# Designing an antibody Fv against a Bacteroidota nucleotidyltransferase

An arginine on a helix of this Bacteroidota nucleotidyltransferase sits where the two chains of the starting antibody meet, pairing with an aspartate from each. Every structure and binding effect described here comes from prediction rather than measurement.

Target sequence: MPALLTKEIIFKKLESNKSRLVDFGVQEIGLFGSYVNNQATEKSDIDLLVDFQKDKKTLRNYLRIVYFLEDLFDKKVELITKQSLSKHIGPHILKSVEYVSIAD

Starting Fv: VH: QVQLQQSGPGLVKPSQTLSLTCAISGDSINFSDHDHNWIRQSPSRGLEWLGRILLLIGEFNDYALSVKSRITINPDTSKNQFSLQLNSVTPEDTAVYYCARRRLYRSPKAVIWGQGTLVTVSS VL: DIQMTQSPSSLSASVGDRVTITCRASQTTYTKIAWYQQKPGKAPKLLIYATSKLASGVPSRFSGSGSGTDFTLTISSLQPEDFATYYCQQSGATWTFGQGTKVEIK

Predicted structure:
Amino acid sequence: MPALLTKEIIFKKLESNKSRLVDFGVQEIGLFGSYVNNQATEKSDIDLLVDFQKDKKTLRNYLRIVYFLEDLFDKKVELITKQSLSKHIGPHILKSVEYVSIAD
Amino acid sequence: QVQLQQSGPGLVKPSQTLSLTCAISGDSINFSDHDHNWIRQSPSRGLEWLGRILLLIGEFNDYALSVKSRITINPDTSKNQFSLQLNSVTPEDTAVYYCARRRLYRSPKAVIWGQGTLVTVSS
Amino acid sequence: DIQMTQSPSSLSASVGDRVTITCRASQTTYTKIAWYQQKPGKAPKLLIYATSKLASGVPSRFSGSGSGTDFTLTISSLQPEDFATYYCQQSGATWTFGQGTKVEIK
């Protein structure tokens, strides 16, 4: 029984729910930040990078993903789109991100 | 201790603009971690969400399709307020109007509502 | 978008009765729902969020359940103060309300 959420647990839960993520318009989703770097604490937010299916990047789909994942993990989720990555921090995030295996 | 206080006229003539204001006390208005909503209620339509403001993924306003052509929701951060304007009203827009605020993260076990404002659209 | 349909539209029950109200979404949502209580002249009050979680200060006689398109609010032992209208609401990305269920105490 884990007392602390781990990278491996996050990946398992994302993969187990991939059909719901696809229904919400996810093309690709990956983990970055403190959880992927083994620096997470009890207070750490879950940092995720998302790419949407064609024509599925909408405010409503974005919020469906966030609320579902926050309920799933019982933690705050910071959901970043690839399109919102800045030139200064984007390359760092892309180097560290580890993706969930979503078939297709 | 967050409270929402509504203000605005309760009688509006057909074809005019309905204008209401929602003032927030006990916290500063923040569009990135809360949505700020307008909802109305009438016997014929029940509770009907009209729209919200929030700043996410390059979007700021999100309006219900049924009113999208007539609605504007604006912030006034200097007064810690947000407003509703609904243009070209008809008697079908008669309702009790509510503002409401909700935190955007996983545990919004509190949704804060204004007191409600009855707006009658009549000659 | 998604329509939320409640059943029944109204009911009468005695103090102590178990009351069940259902809410059906027009399509599978994969989102959580909320339940609100509204008394005359007042704004809706949140009872249940995330389908099954009690809001702060809500008595434990209230419970929520469901998934997919079918959701239920249960009052295990109806009290005089539970006379009100109850609304389900899609509480995810959009705000879509059911038409309401009026609960009257006999």
């Amino acid at each position: 029984m884990p007392a602390l959420l781990t990278k491996e647990i996050i990946f398992k839960k994302l993969e187990s729910n991939k059909s719901r993520l696809v229904d919400f318009g996810v093309q690709e989703i990956g983990l970055f930040g403190s959880y992927v770097n083994n620096q997470a604490t009890e207070k750490s937010d879950i940092d995720l990078l998302v790419d949407f299916q064609k024509d599925k990047k909408t405010l409503r789909n974005y919020l469906r993903i966030v609320y579902f994942l926050e309920d799933l993990f019982d933690k705050k989720v910071e959901l970043i789109t690839k399109q919102s990555l800045s030139k200064h921090i984007g390359p760092h995030i892309l180097k560290s991100v580890e993706y969930v295996s979503i078939a297709d | 201790q967050v409270q929402l206080q509504q203000s605005g006229p309760g009688l509006v003539k057909p074809s005019q603009t309905l204008s209401l204001t929602c003032a927030i006390s006990g916290d500063s208005i923040n569009f990135s971690d809360h949505d700020h909503n307008w909802i109305r209620q009438s016997p014929s339509r029940g509770l009907e969400w009209l729209g919200r403001i929030l700043l996410l993924i390059g979007e700021f306003n999100d309006y219900a399709l049924s009113v999208k052509s007539r609605i504007t929701i604006n912030p006034d951060t200097s007064k810690n307020q947000f407003s509703l304007q609904l243009n070209s009203v008809t008697p079908e827009d008669t309702a009790v109007y509510y503002c409401a605020r909700r935190r955007l993260y996983r545990s919004p076990k509190a949704v804060i509502w204004g007191q409600g404002t009855l707006v009658t659209v009549s000659s | 978008d998604i329509q939320m349909t409640q059943s029944p539209s109204s009911l009468s029950a005695s103090v102590g009765d178990r009351v069940t109200i259902t809410c059906r979404a027009s399509q599978t949502t994969y989102t959580k729902i909320a339940w609100y209580q509204q008394k005359p002249g007042k704004a809706p009050k949140l009872l249940i969020y995330a389908t099954s979680k009690l809001a702060s200060g809500v008595p434990s006689r209230f419970s929520g359940s469901g998934s997919g398109t079918d959701f239920t609010l249960t009052i295990s032992s109806l009290q005089p103060e539970d006379f009100a209208t109850y609304y389900c609401q899609q509480s995810g990305a959009t705000w879509t309300f059911g038409q309401g269920t009026k609960v009257e105490i006999k």

Binder residues carry HC (heavy chain) or LC (light chain), and all others belong to the target. Numbering is sequential along each chain.

That arginine is R60, and its partners are HC D62 and LC D1. CDR-H2 covers L59 and Y62, while CDR-H3 runs from L63 to the charged stretch between E70 and K76. The starting Fv is the first running best.

## HC Y105R and LC Y30K

Applied to the running best, HC Y105R with LC Y30K is predicted to disfavor binding. HC Y105 in CDR-H3 lies against K76, and LC Y30 in CDR-L1 against R20. The mutant cannot be placed reliably, so its contacts are unknown. Each change puts a positive charge where a ring meets a basic residue, making repulsion plausible.

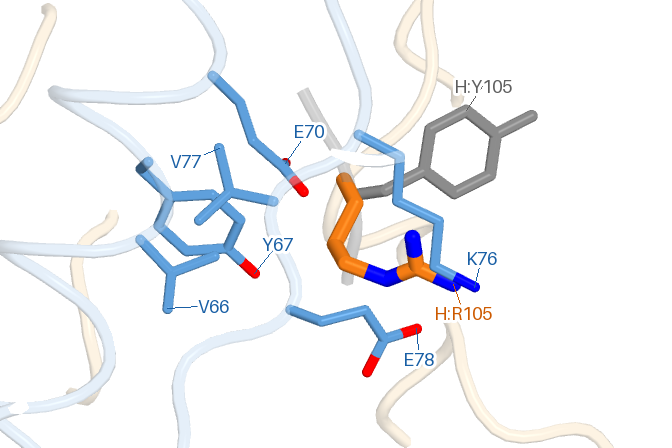
HC Y105R laid onto the starting pose near E70 and K76, with the old side chain gray, the new one orange and target residues blue. These views use one predicted model apiece and draw its polar contacts as dashes; the text counts only contacts that most of the models share.

## LC Y30R and LC G92D

LC Y30R with LC G92D is expected to weaken binding. Arginine again brings a positive charge toward R20, while aspartate replaces a CDR-L3 glycine that only grazes Y67. The pose is uncertain, and either change could be responsible.

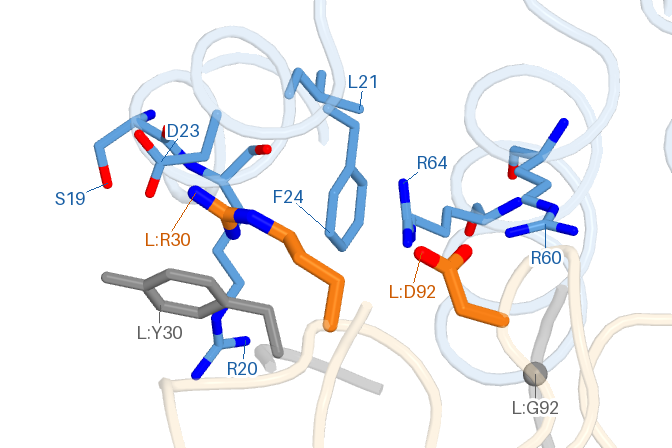
LC Y30R and LC G92D laid onto the starting pose near R20, F24, R60 and R64.

## HC R106F and LC A93W

Predicted binding, given HC R106F and LC A93W, drops. HC R106 in CDR-H3 forms a salt bridge with D74 and a backbone hydrogen bond to E70. Phenylalanine cannot make that bridge. Tryptophan may also crowd R60, L63 and R64, against which LC A93 nestles in CDR-L3, though no dependable pose confirms this.

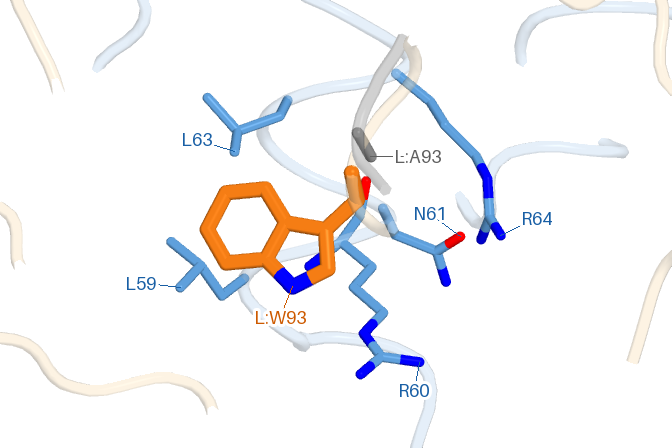
LC A93W laid onto the starting pose near R60, L63 and R64.

## HC E59W and HC R106G

With HC E59W and HC R106G, the Fv is predicted to bind more loosely. HC E59 in CDR-H2 has no lasting target contact, so the clearer loss is the arginine side chain that reaches D74. With the mutant's placement unresolved, that remains an inference.

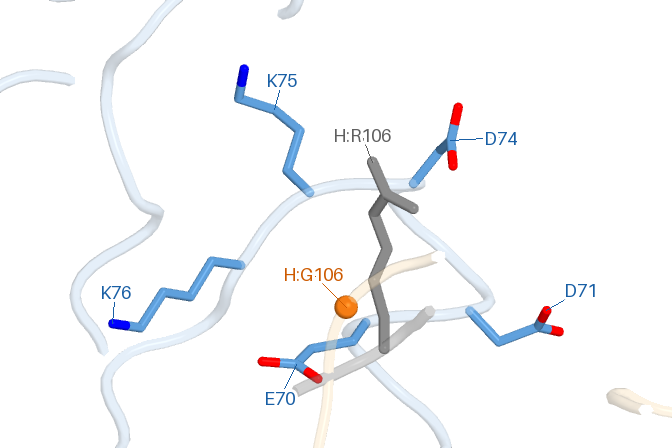
HC R106G laid onto the starting pose near E70, D74 and K75.

## HC R52L and HC R106Y

On the running best, HC R52L with HC R106Y disfavors binding in the model. HC R52 in CDR-H2 only brushes L59, R60 and L63. Tyrosine at HC 106 can donate a hydrogen bond but has no positive charge for D74. The pose is too uncertain to show what either new residue does.

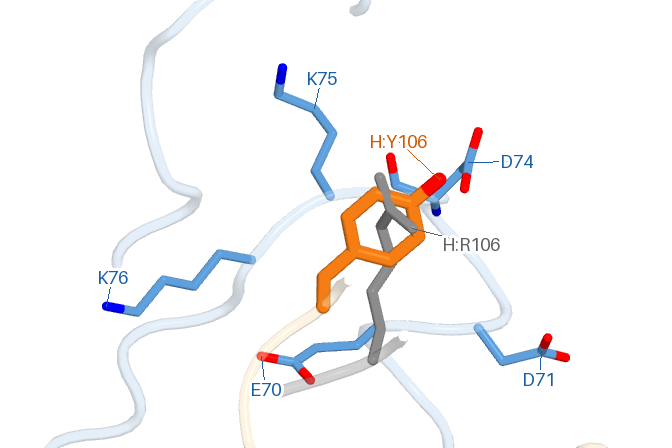
HC R106Y laid onto the starting pose near E70, D74 and K75.

## HC R106P and LC Y30R

HC R106P with LC Y30R is expected to weaken binding. Proline removes the charge facing D74 and restricts the CDR-H3 backbone, while the new arginine risks repelling R20. These are chemical inferences, since no trustworthy pose emerges.

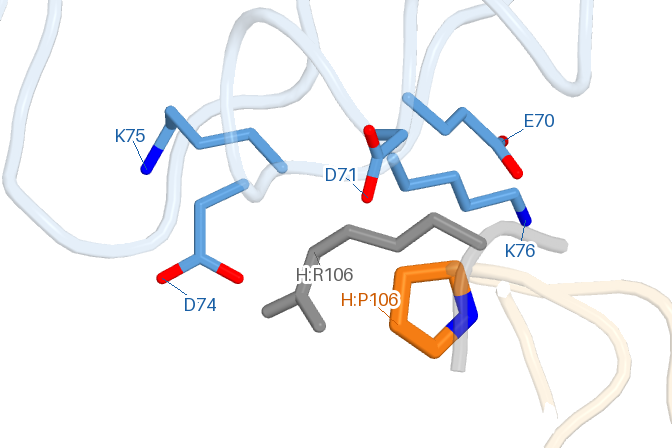
HC R106P laid onto the starting pose near E70, D74 and K75.

## HC L56W and LC A93Q

Computed binding, given HC L56W and LC A93Q, falls. HC L56 in CDR-H2 rests against Y62, and LC A93 against the helix carrying R60 and R64. Both replacements may fit less well than the originals, but the mutant's position is unresolved.

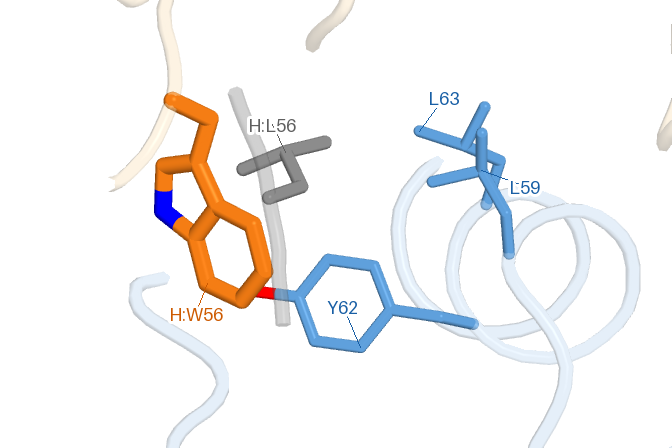
HC L56W laid onto the starting pose near L59, Y62 and L63.

## HC E59N and LC A50S

With HC E59N and LC A50S, the Fv is predicted to hold the target more loosely. Neither original residue, in CDR-H2 and CDR-L2 respectively, touches the target consistently, and the mutant has no reliable pose. The contacts do not explain this result.

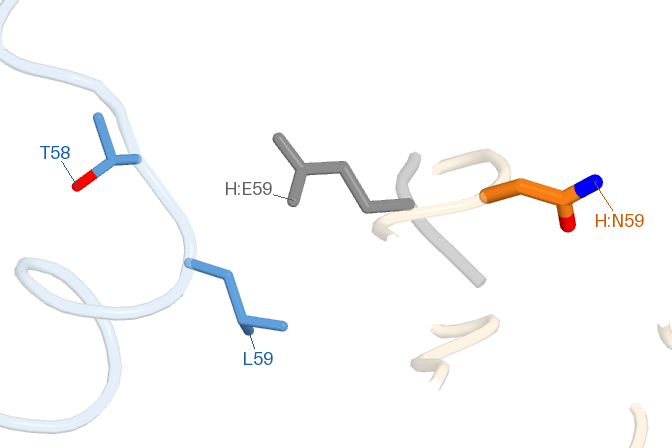
HC E59N near T58 and L59.

## HC I57M and HC P108D

Applied to the running best, HC I57M with HC P108D strongly favors predicted binding. In CDR-H2, HC I57 touches L59 and Y62. Methionine keeps Y62 and trades L59 for K57, T58 and T81, suggesting that a longer nonpolar side chain suits this patch. Elsewhere, LC A93 loses contact with L63.

Neither proline nor aspartate at HC 108 engages the target steadily, but replacing a proline could reshape CDR-H3, so the credit stays shared. Both changes enter the running best.

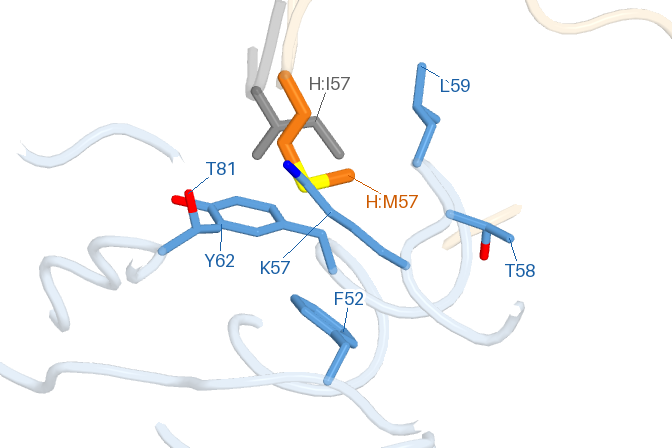
HC I57M near K57, T58, L59, Y62 and T81.

## HC S107R and LC G92D

HC S107R with LC G92D is expected to leave binding about as it is. Where the CDR-H3 serine has no steady partner, arginine lies against Y67 and forms a salt bridge with D71. LC D92 only skims L63, R64 and Y67, and LC K32 gains a backbone hydrogen bond to D71. New contacts evidently need not bring a net gain, and neither change is kept.

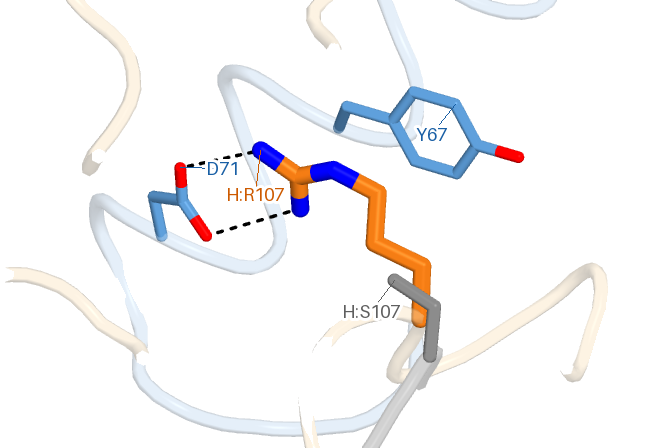
HC S107R near Y67 and D71.

## HC R106S and LC A93P

Modelled binding, given HC R106S and LC A93P, drops. Serine loses the arginine's D74 bridge, its backbone hydrogen bond to E70 and its contacts with K75 and K76. HC L104 also loses a backbone hydrogen bond to Y67. LC P93 keeps R60 and R64 and adds L63, so the loosened CDR-H3 looks the likelier cause.

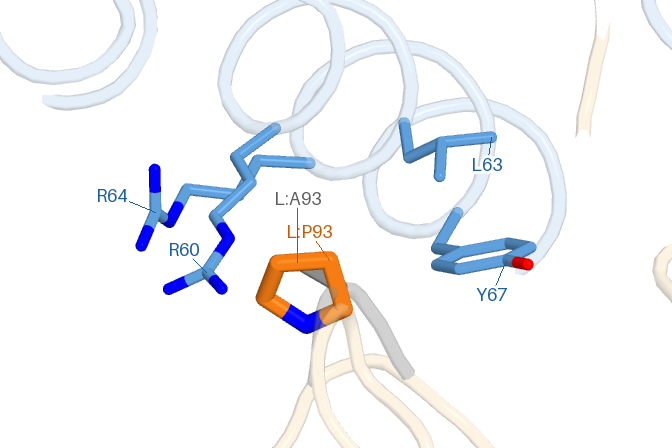
LC A93P near R60, L63, R64 and Y67.

## HC M57F and HC S107R

With HC M57F and HC S107R, the Fv is predicted to bind more tightly. Phenylalanine keeps methionine's contacts with K57, T58, Y62 and T81, and its rigid ring may suit the aromatic Y62. HC R107 again meets Y67 and bridges to D71. Nearby, HC R102 gains Y67 and HC L54 gains L63, although HC R52 now sits near the like charge of R60.

HC S107R has a different partner here than in its neutral result, so neither change is isolated. Both join the running best.

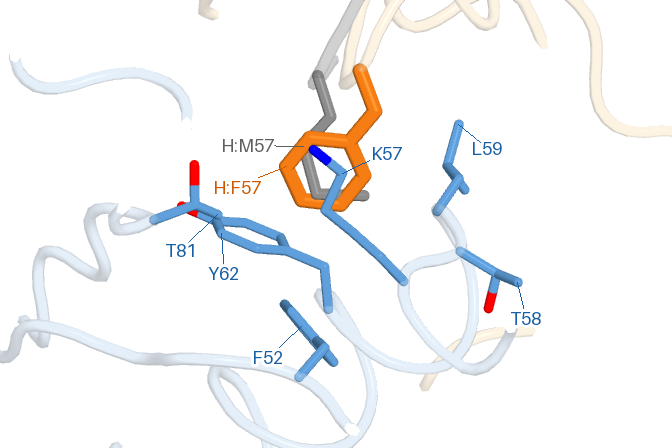
HC M57F near K57, T58, Y62 and T81.

## HC D33N and HC Y105S

On the running best, HC D33N with HC Y105S strongly disfavors predicted binding. By now HC Y105 hydrogen-bonds to Y62 and lies across V66, K76, V77 and E78. Serine replaces all this with a hydrogen bond to E70. The pose shifts, and HC F57 leaves Y62. In CDR-H1, HC N33 reaches E78 and I80 where aspartate had no steady contact, but this apparently cannot replace the ring's broad coverage.

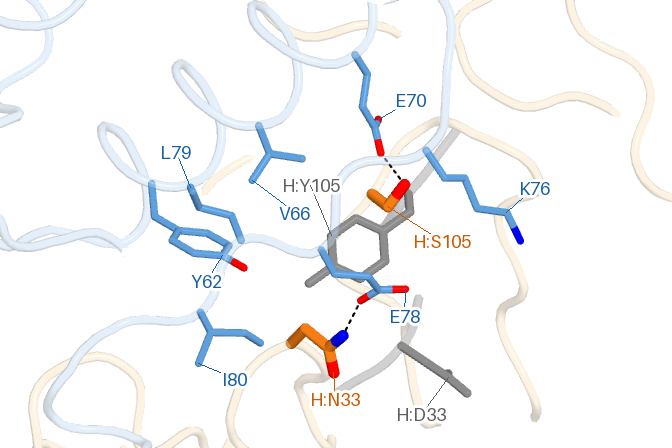
HC Y105S and HC D33N near Y62, V66, E70, K76, E78 and I80.

## HC R102L and LC A93D

HC R102L with LC A93D is expected to weaken binding greatly. Leucine gives up the CDR-H3 arginine's contact with Y67. LC D93 forms a salt bridge with R64, which alanine now only grazes. However, the pose shifts, pulling HC L54 off L63 and HC L56 off L59. The new bridge may come at the expense of the overall fit.

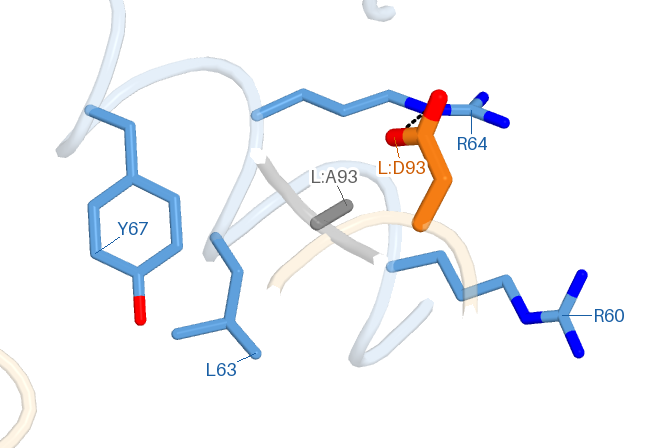
LC A93D near R60, L63, R64 and Y67.

## LC T31G and LC A93D

Predicted binding, given LC T31G and LC A93D, drops sharply. Glycine gives up most of the CDR-L1 threonine's contact with Y67. LC D93 again bridges to R64, while the backbone hydrogen bonds from HC L104 to Y67 and from HC R106 to E70 disappear. Both large losses with LC A93D cast suspicion on it, though each also sacrifices a contact with Y67.

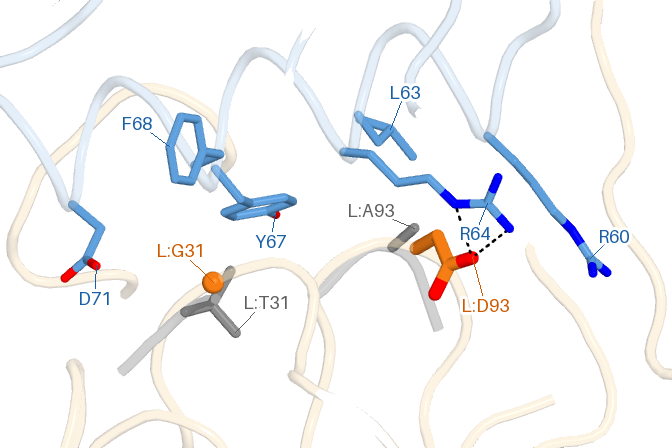
LC A93D and LC T31G near R60, R64, Y67 and D71.

## HC L56I and LC G92D

With HC L56I and LC G92D, the Fv is predicted to bind more loosely. Isoleucine keeps leucine's contacts with L59 and Y62 and adds L63, but HC L54 loses L63 and HC R102 loses Y67. LC D92 finds no charged partner, merely brushing L63 and Y67. Either change could be unsettling its neighbors, and neither is kept.

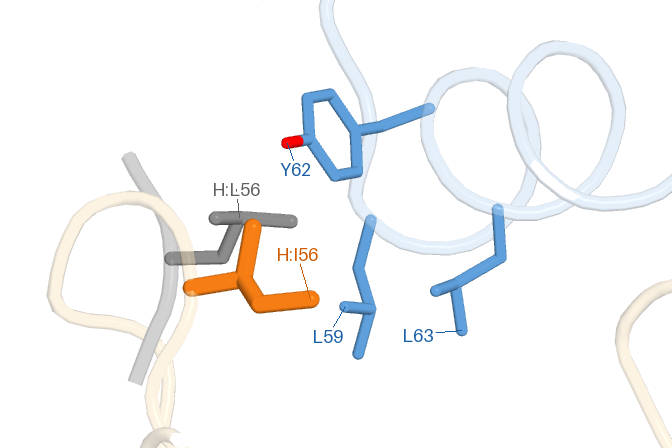
HC L56I near L59, Y62 and L63.

## The best design and what the target wants

The best design carries HC I57F, HC S107R and HC P108D. It is predicted to bind far better than the start, with moderate confidence in its interface.

Final Fv: VH: QVQLQQSGPGLVKPSQTLSLTCAISGDSINFSDHDHNWIRQSPSRGLEWLGRILLLFGEFNDYALSVKSRITINPDTSKNQFSLQLNSVTPEDTAVYYCARRRLYRRDKAVIWGQGTLVTVSS VL: DIQMTQSPSSLSASVGDRVTITCRASQTTYTKIAWYQQKPGKAPKLLIYATSKLASGVPSRFSGSGSGTDFTLTISSLQPEDFATYYCQQSGATWTFGQGTKVEIK

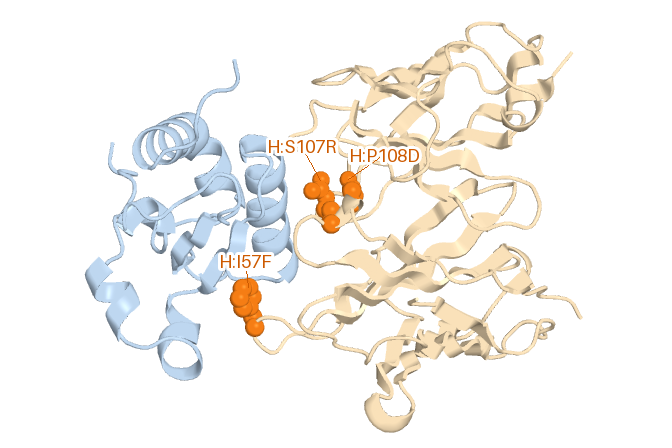
The whole final complex, with the target pale blue, the binder pale orange and side chains that differ from the start as orange spheres.

Because every mutant combines changes, single-position preferences are inferences. The predictions favor a nonpolar CDR-H2, with HC L54 and HC L56 over the L59, Y62 and L63 patch, and a large side chain at HC 57 reaching toward T81. They favor tyrosines at HC 105, spanning V66 and the strand at V77 and E78, and at LC 30, against R20, F24 and F68.

The acidic patch appears to want positive partners: HC R106 and LC K53 for D74, and HC R107 for D71. R60 pairs with the framework aspartate HC D62. Y67 is surrounded by HC R102, HC R107, LC T31 and the backbone of HC L104.

The predictions argue against replacing HC R106 or either tyrosine, stripping contacts from Y67, or exchanging the small LC A93 for something bulkier or acidic, even when that adds a salt bridge.